Nanobody design against a universal stress protein

The site on this universal stress protein from Pseudomonadota poses a mixed chemical problem. An acidic helix lies beside a strand and loops bearing nonpolar and aromatic side chains, so a binder must cover greasy surface while accommodating charges that prefer water. All structures and outcomes here come from computational prediction, and none has been measured in a laboratory.

Target sequence: MYKHILIATDGSELSSRGLEHGLRLASATGARATIITVTEPWQSVDAGQVWGGAASLLEEYRTHAEQAATKILDGARERASALGVEHETVYVADAYPGDAILETAEERDADVIVMASHGRRGLNRLLLGSQANTVITHSKIPVLVVR

Starting nanobody: QVQLVETGGGLVQPGGSLRLSCTASGFSISDFELRWVRQAPGKGLEWLSGIYPRIDRSTYADSVKGRFTISRDNAKNTLYLQMNSLQPDDTAVYFCAALGNILVITDGFSSPIEYWGQGTQVTVSS

Computed backbone of the complex, before any changes:
């Protein structure tokens, strides 16, 4: 029986279906929800783009990423409240989403992970996205993939 | 005093190896995501590798995958970067960083706890 559902979302249409499904599962089972969004790490930036102060460019990037994450999580909180689901929201910066989801699931002692098959990049629905594949491969708890 | 200190940089010939160390004081690294980042002369920051505290997974940028290995020793409060097959393009200042988890609770958002070392110079030259 699920008591604590971890739901991943990136604000895309597909992930919003996963969010809705996870929140309805939480409502139906009386579980609480942790809703997580993750921004990927800055891998590298062309020299011209970061020239003149790497620390200040990282601050600007992070401010933008935090604003985007806040918007996503505000929407998720509104939906969770509308469904009467006890919830919290989590933002993990500069991380690969699959790894962050796994790390957070362990930190929060979640019972199940709910996520979409694909994320923001919207790859072909016939193939599982790399982040969902990472979670399925390495999770020690059930994973519900919403297509 | 919260501090991260990198050591192990220096001059090395192409094809050579170095091991960088990053030792924390004033906090325990065991709850932090740890990462290595570098800045080549006249370039921006390049993320190289990260290691997670609970799932103990390591990730690498494509530019260093197969040549660099990240590891941690929680008992020594130290992060390592083993760098093999070094080339002139690897010349940079190398930084370690520790990033605590961000929790956005229903009524707010806060910045992550983030600590950076001062950097250590690695120079790959004949």
């Amino acid at each position: 029986m699920y008591k604590h559902i971890l739901i991943a979302t990136d604000g895309s249409e597909l992930s919003s279906r996963g969010l809705e499904h996870g929140l309805r599962l939480a409502s139906a089972t009386g579980a609480r929800a942790t809703i997580i969004t993750v921004t990927e790490p800055w891998q590298s930036v062309d020299a011209g783009q970061v020239w003149g102060g790497a620390a200040s460019l990282l601050e600007e990037y992070r401010t933008h990423a935090e604003q985007a994450a806040t918007k996503i999580l505000d929407g998720a909180r509104e939906r969770a409240s509308a469904l009467g689901v006890e919830h919290e929201t989590v933002y993990v910066a500069d991380a690969y989403p699959g790894d962050a989801i796994l790390e957070t699931a362990e930190e929060r002692d979640a019972d199940v992970i709910v996520m979409a098959s694909h994320g923001r990049r919207g790859l072909n629905r016939l193939l599982l996205g790399s982040q969902a594949n990472t979670v399925i491969t390495h999770s020690k708890i059930p994973v519900l993939v919403v297509r | 005093q919260v501090q991260l200190v990198e050591t192990g940089g220096g001059l090395v010939q192409p094809g050579g190896s170095l091991r960088l160390s990053c030792t924390a004081s004033g906090f325990s690294i065991s709850d932090f995501e740890l990462r290595w980042v570098r800045q080549a002369p006249g370039k921006g920051l390049e993320w190289l590798s990260g290691i997670y505290p609970r799932i103990d997974r390591s990730t690498y940028a494509d530019s260093v995958k197969g040549r660099f290995t990240i590891s941690r020793d929680n008992a020594k409060n130290t992060l390592y970067l083993q760098m093999n097959s070094l080339q002139p393009d690897d010349t940079a200042v190398y930084f370690c960083a520790a990033l605590g988890n961000i929790l956005v609770i229903t009524d707010g958002f806060s910045s992550p706890i983030e600590y950076w070392g001062q950097g250590t110079q690695v120079t790959v030259s004949s």

Numbering is sequential along each chain and follows no antibody scheme. Each round makes one or two swaps in the reference, the best design so far, and is judged against it.

1. Tyr52→Phe, in the binder's CDR2, is expected to enhance affinity. The tyrosine rests against target Asp99, whereas the phenylalanine also reaches Ala95, Ala100 and Glu103. Without a hydroxyl to satisfy, the ring probably settles more easily against the alanines. The swap enters the reference.

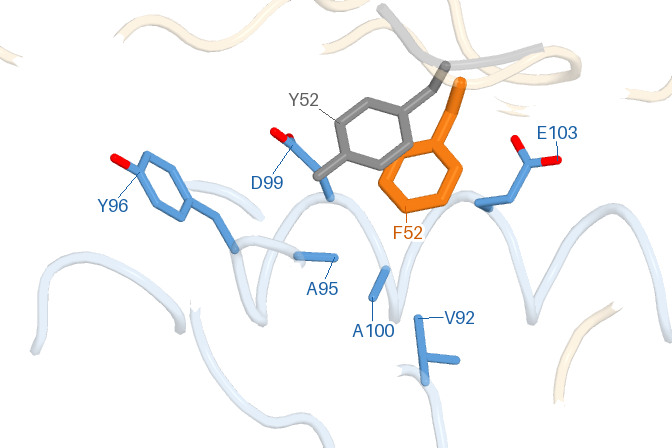
Tyr52→Phe, with the old side chain gray, the new one orange and target residues, including Ala95, Asp99, Ala100 and Glu103, blue. Throughout, dashed lines are the polar contacts of just the one model drawn; only those that persist from model to model count as bonds in the text.

2. Pro53→Ser with Ile55→Tyr, both in CDR2, brings a large predicted loss. In the reference, both residues touch target Glu103, and the isoleucine also lies against Asp99 and Leu102. The variant cannot be placed reliably. A looser loop or an oversized ring could be responsible, but the pairing cannot tell them apart.

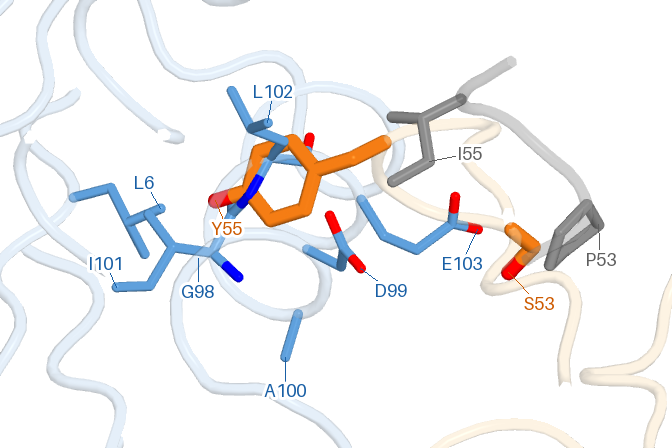
Pro53→Ser and Ile55→Tyr, overlaid on the earlier pose near target Asp99, Leu102 and Glu103.

3. Pro53→Arg in CDR2 with Ser110→Thr in CDR3 is expected to reduce affinity sharply. The proline touches target Glu103, the serine has no lasting contact, and the variant yields no dependable binding geometry. Arginine might seem suited to an acidic helix, but proline's rigidity may matter more, though neither swap is isolated.

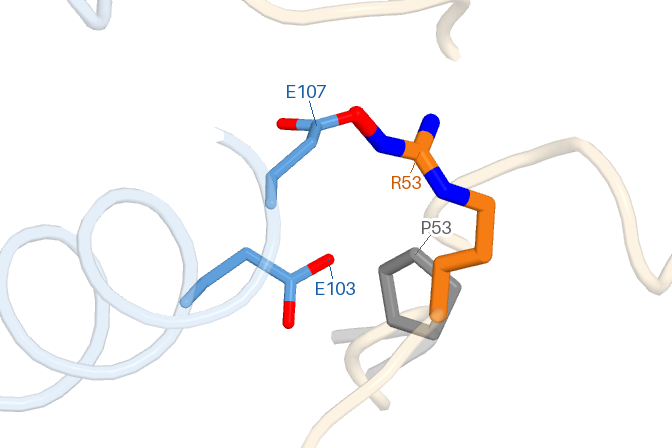
Pro53→Arg beside target Glu103 and Glu107.

4. Ile102→Asn, in CDR3, leaves predicted affinity about level. Isoleucine contacts target Val90 and Glu107; asparagine gives up the valine and hydrogen-bonds to the glutamate. Nonpolar packing seems to be traded evenly for a polar bond, and the reference keeps isoleucine.

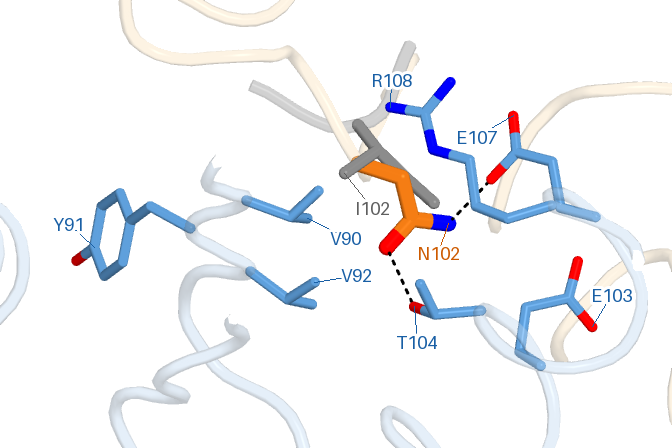
Ile102→Asn near target Val90 and Glu107.

5. Glu33→Tyr, in CDR1, gives a predicted gain. The glutamate only grazes target Asp94, while the tyrosine lies against Asp94 and Ala95 and hydrogen-bonds to the aspartate's backbone. Covering this loop and removing a negative charge near it may both help. Tyr33 is carried forward.

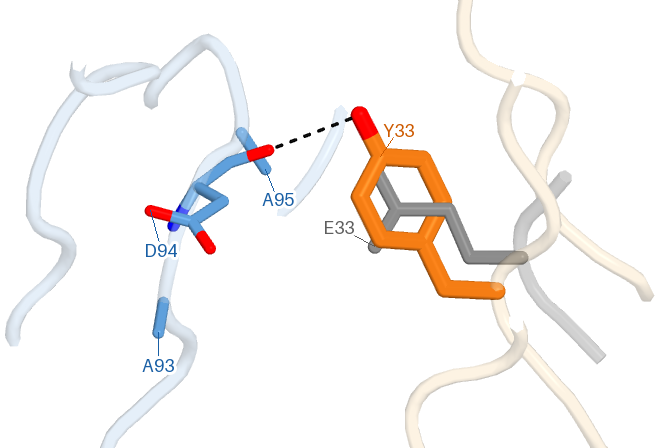
Glu33→Tyr beside target Ala93, Asp94 and Ala95.

6. Phe52→Lys in CDR2 with Leu103→Ser in CDR3 produces a large predicted loss. The phenylalanine covers a target patch including Val92, Ala95 and Ala100, and the leucine meets target Val90. No trustworthy complex emerges for the variant. Both swaps put polar groups where nonpolar ones fit, so either could be at fault.

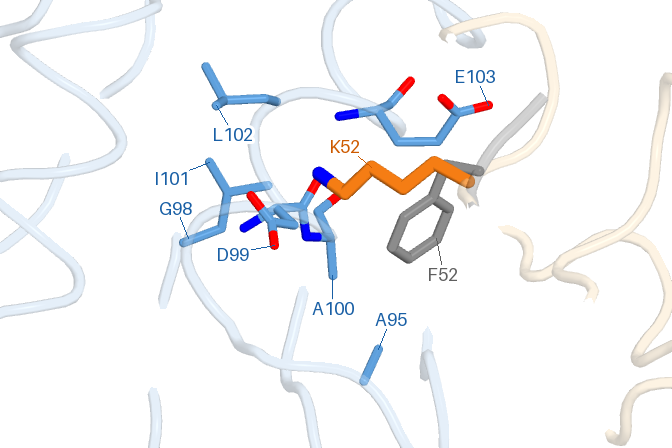
Phe52→Lys, overlaid on the earlier pose near target Ala95, Asp99, Ala100 and Glu103.

7. Arg35→Ile, in CDR1, is expected to reduce affinity greatly. The arginine only brushes target Asp94 in this reference, and the variant's placement is uncertain, so the contacts do not explain the size of the effect. The two residues form a salt bridge in the starting design, which suggests that the positive charge matters.

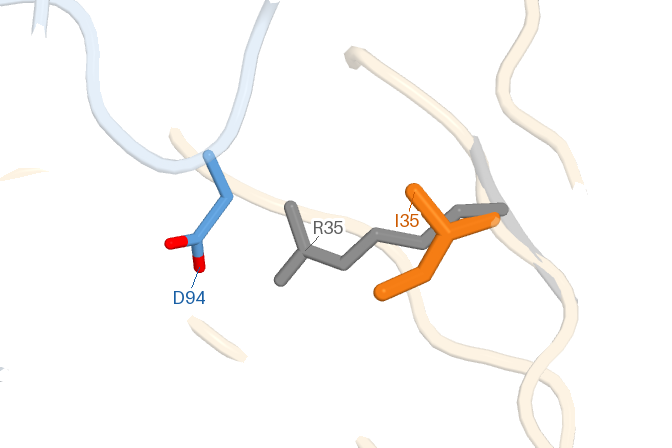
Arg35→Ile, overlaid on the earlier pose near target Asp94.

8. Arg57→Ser in CDR2 with Leu103→Asp in CDR3 leads to a steep predicted loss. The arginine forms a salt bridge with target Asp99 and a hydrogen bond with His138, while the leucine touches target Val90. The variant has no reliable fit. Serine is probably too short to replace those bonds, and aspartate is a poor partner for valine, but their shares are unknown.

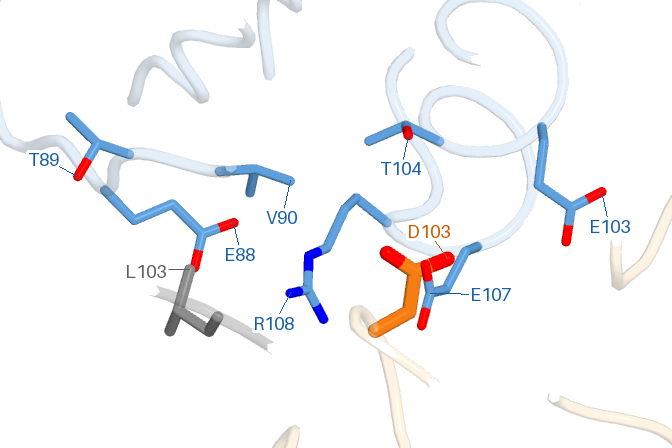
Leu103→Asp, overlaid on the earlier pose near target Val90, Glu107 and Arg108.

9. Phe52→Tyr in CDR2 with Thr106→Arg in CDR3 is expected to reduce affinity. Binder position 106 exchanges a backbone hydrogen bond with target Arg77 for a salt bridge to Glu88. The restored tyrosine bonds to the backbone of target Tyr96, but its packing shrinks to Asp99, and binder Tyr33 loses its hold on target Asp94 and Ala95. Round 1 points to the tyrosine as a likely contributor: new polar bonds need not repay lost packing.

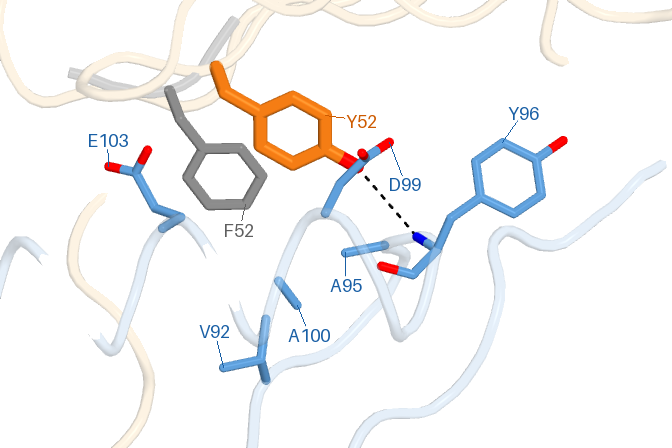
Phe52→Tyr among target Ala95, Tyr96, Asp99 and Ala100.

10. Thr106→Ala, in CDR3, makes no appreciable difference to predicted affinity. A backbone hydrogen bond with target Arg77 gives way to packing against it, and binder Val104 gains a main-chain bond with target Thr89. The loop appears able to compensate, and the reference is unchanged.

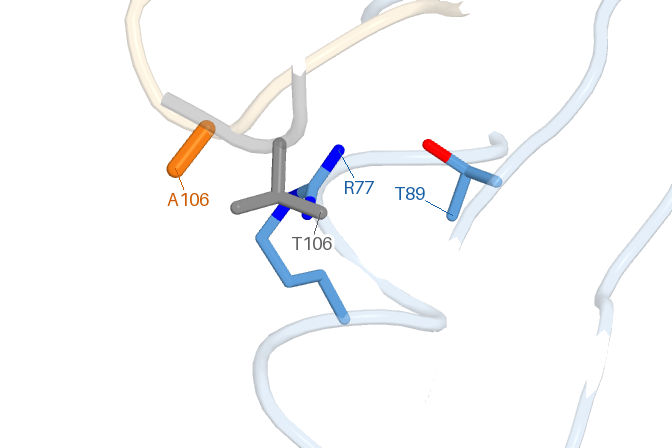
Thr106→Ala beside target Arg77 and Thr89.

11. Arg35→Leu in CDR1 with Phe52→Tyr in CDR2 results in a large predicted loss. The reference has the arginine lightly touching target Asp94 and the phenylalanine spread over the alanine patch; the variant's contacts cannot be assigned with confidence. Rounds 1 and 7 suggest that both swaps may contribute.

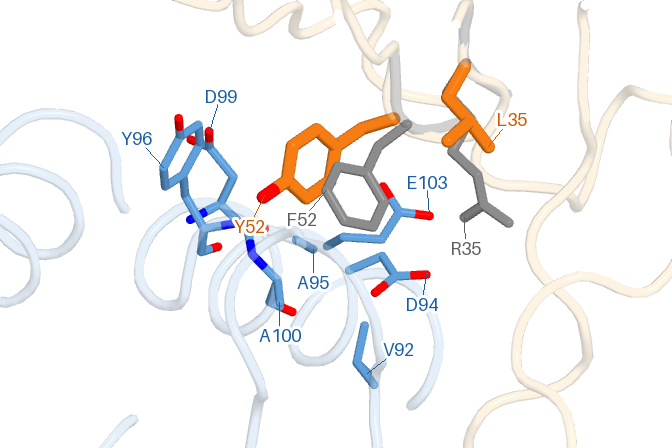
Arg35→Leu and Phe52→Tyr, overlaid on the earlier pose near target Asp94, Ala95 and Asp99.

12. Leu99→Met with Asn101→Tyr, both in CDR3, is expected to enhance affinity. Methionine keeps leucine's contact with target Ala93. The asparagine has no steady partner, whereas the tyrosine lies against target Val92 and Glu103 and hydrogen-bonds to the latter. A ring with a polar tip plausibly suits this boundary between nonpolar strand and acidic helix, although neither swap is tested alone. Both join the reference.

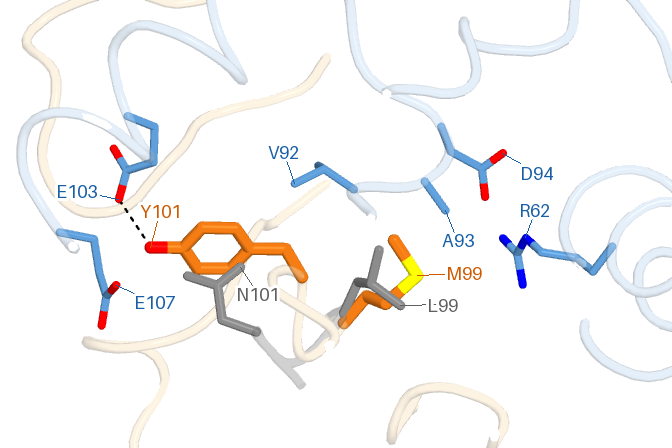
Leu99→Met and Asn101→Tyr near target Val92, Ala93 and Glu103, with the old binder overlaid on the new pose.

13. Pro53→Thr, in CDR2, causes a large predicted loss. Proline packs against target Glu103, which threonine scarcely reaches. That change alone seems too small to explain the result. Since serine and arginine here also accompany large predicted losses, proline probably holds the loop in a shape that fits the helix.

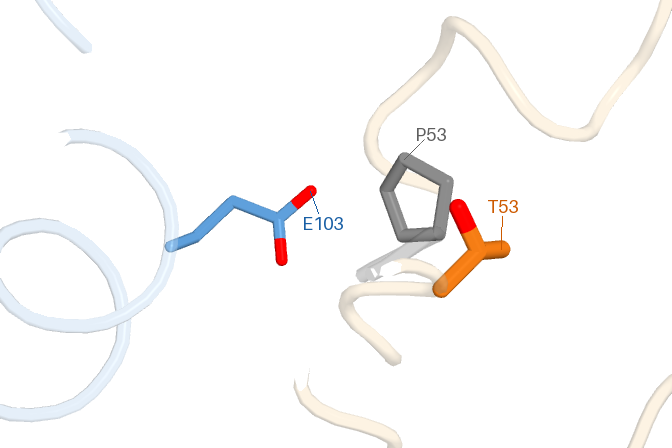
Pro53→Thr beside target Glu103.

14. Arg35→Gly in CDR1 with Leu103→Phe in CDR3 is expected to reduce affinity severely. In the current reference, the arginine forms a salt bridge with target Asp94, and the leucine's backbone pairs with that of target Tyr91. No convincing arrangement is found for the variant. Losing the arginine could suffice, as in round 7, so the phenylalanine's effect remains open.

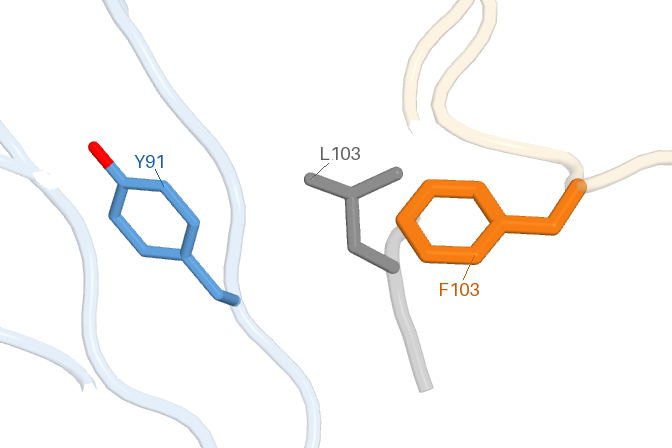
Leu103→Phe, overlaid on the earlier pose near target Tyr91.

15. Gly108→Thr, in CDR3, comes with a predicted loss. Neither residue keeps contact with the target, yet binder Tyr101 loses its hydrogen bond to target Glu103. The effect is presumably indirect, with glycine allowing a loop shape that a branched residue resists.

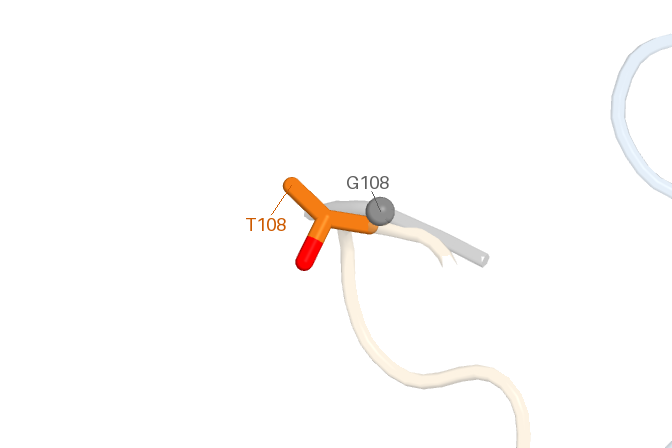
Gly108→Thr, with no target residue close enough to draw.

16. Glu114→Arg, in CDR3, is expected to reduce affinity. Glutamate forms a salt bridge with target Arg62, despite lying near Asp94. Arginine bridges to target Glu66 instead but puts a positive charge beside Arg62, and binder Tyr101 shifts its hydrogen bond from target Glu103 to Thr104. Turning attraction into repulsion probably outweighs the new bridge.

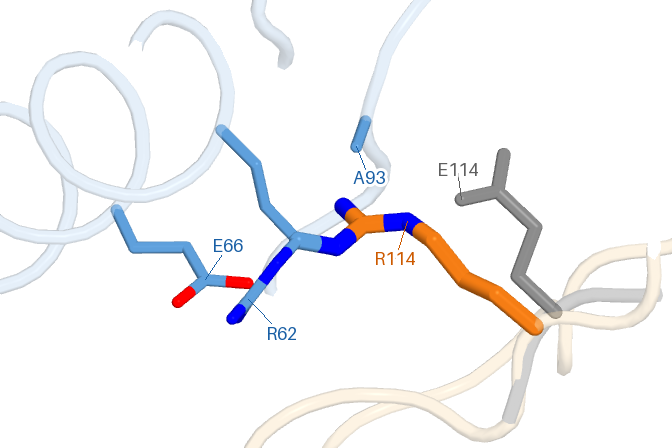
Glu114→Arg near target Arg62, Glu66 and Ala93.

The best design is the reference from round 12, carrying Glu33→Tyr, Tyr52→Phe, Leu99→Met and Asn101→Tyr. It shows a large predicted gain over the start, with moderate confidence in its modelled interface.

Final nanobody: QVQLVETGGGLVQPGGSLRLSCTASGFSISDFYLRWVRQAPGKGLEWLSGIFPRIDRSTYADSVKGRFTISRDNAKNTLYLQMNSLQPDDTAVYFCAAMGYILVITDGFSSPIEYWGQGTQVTVSS

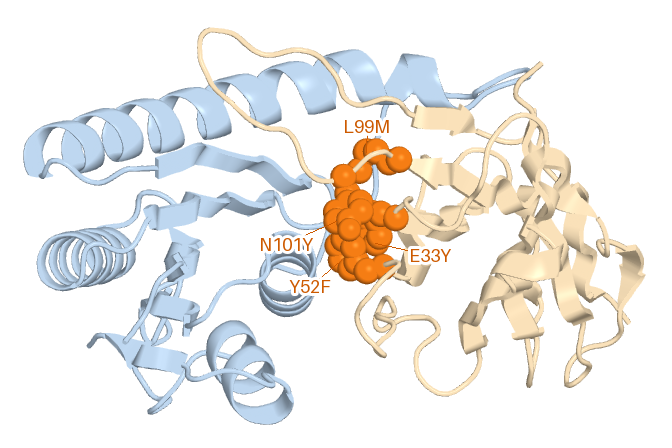
The final complex, with the target pale blue, the binder pale orange and side chains that differ from the start as orange spheres.

Against this target, the predictions favor aromatic rings where strand, loop and acidic helix meet: binder Phe52 over the target's alanines, Tyr33 on the target's Asp94 loop, and Tyr101, tested only together with Met99, between target Val92 and Glu103. Around them they favor matched charges, with binder Arg35 facing target Asp94, binder Glu114 facing target Arg62 and, on less direct evidence, binder Arg57 facing target Asp99. Binder Pro53 and Gly108 appear to preserve useful loop shapes, while positions 102 and 106 tolerate asparagine and alanine respectively. The framework's nonpolar contacts with target Trp42 and Leu58 remain untested.

The predictions argue against a hydroxyl on the ring at binder position 52, removing the charge at 35, reversing it at 114, or replacing the proline at 53 or the glycine at 108. Binder Ile55 and Leu103 also deserve caution, although their replacements are seen only in paired swaps.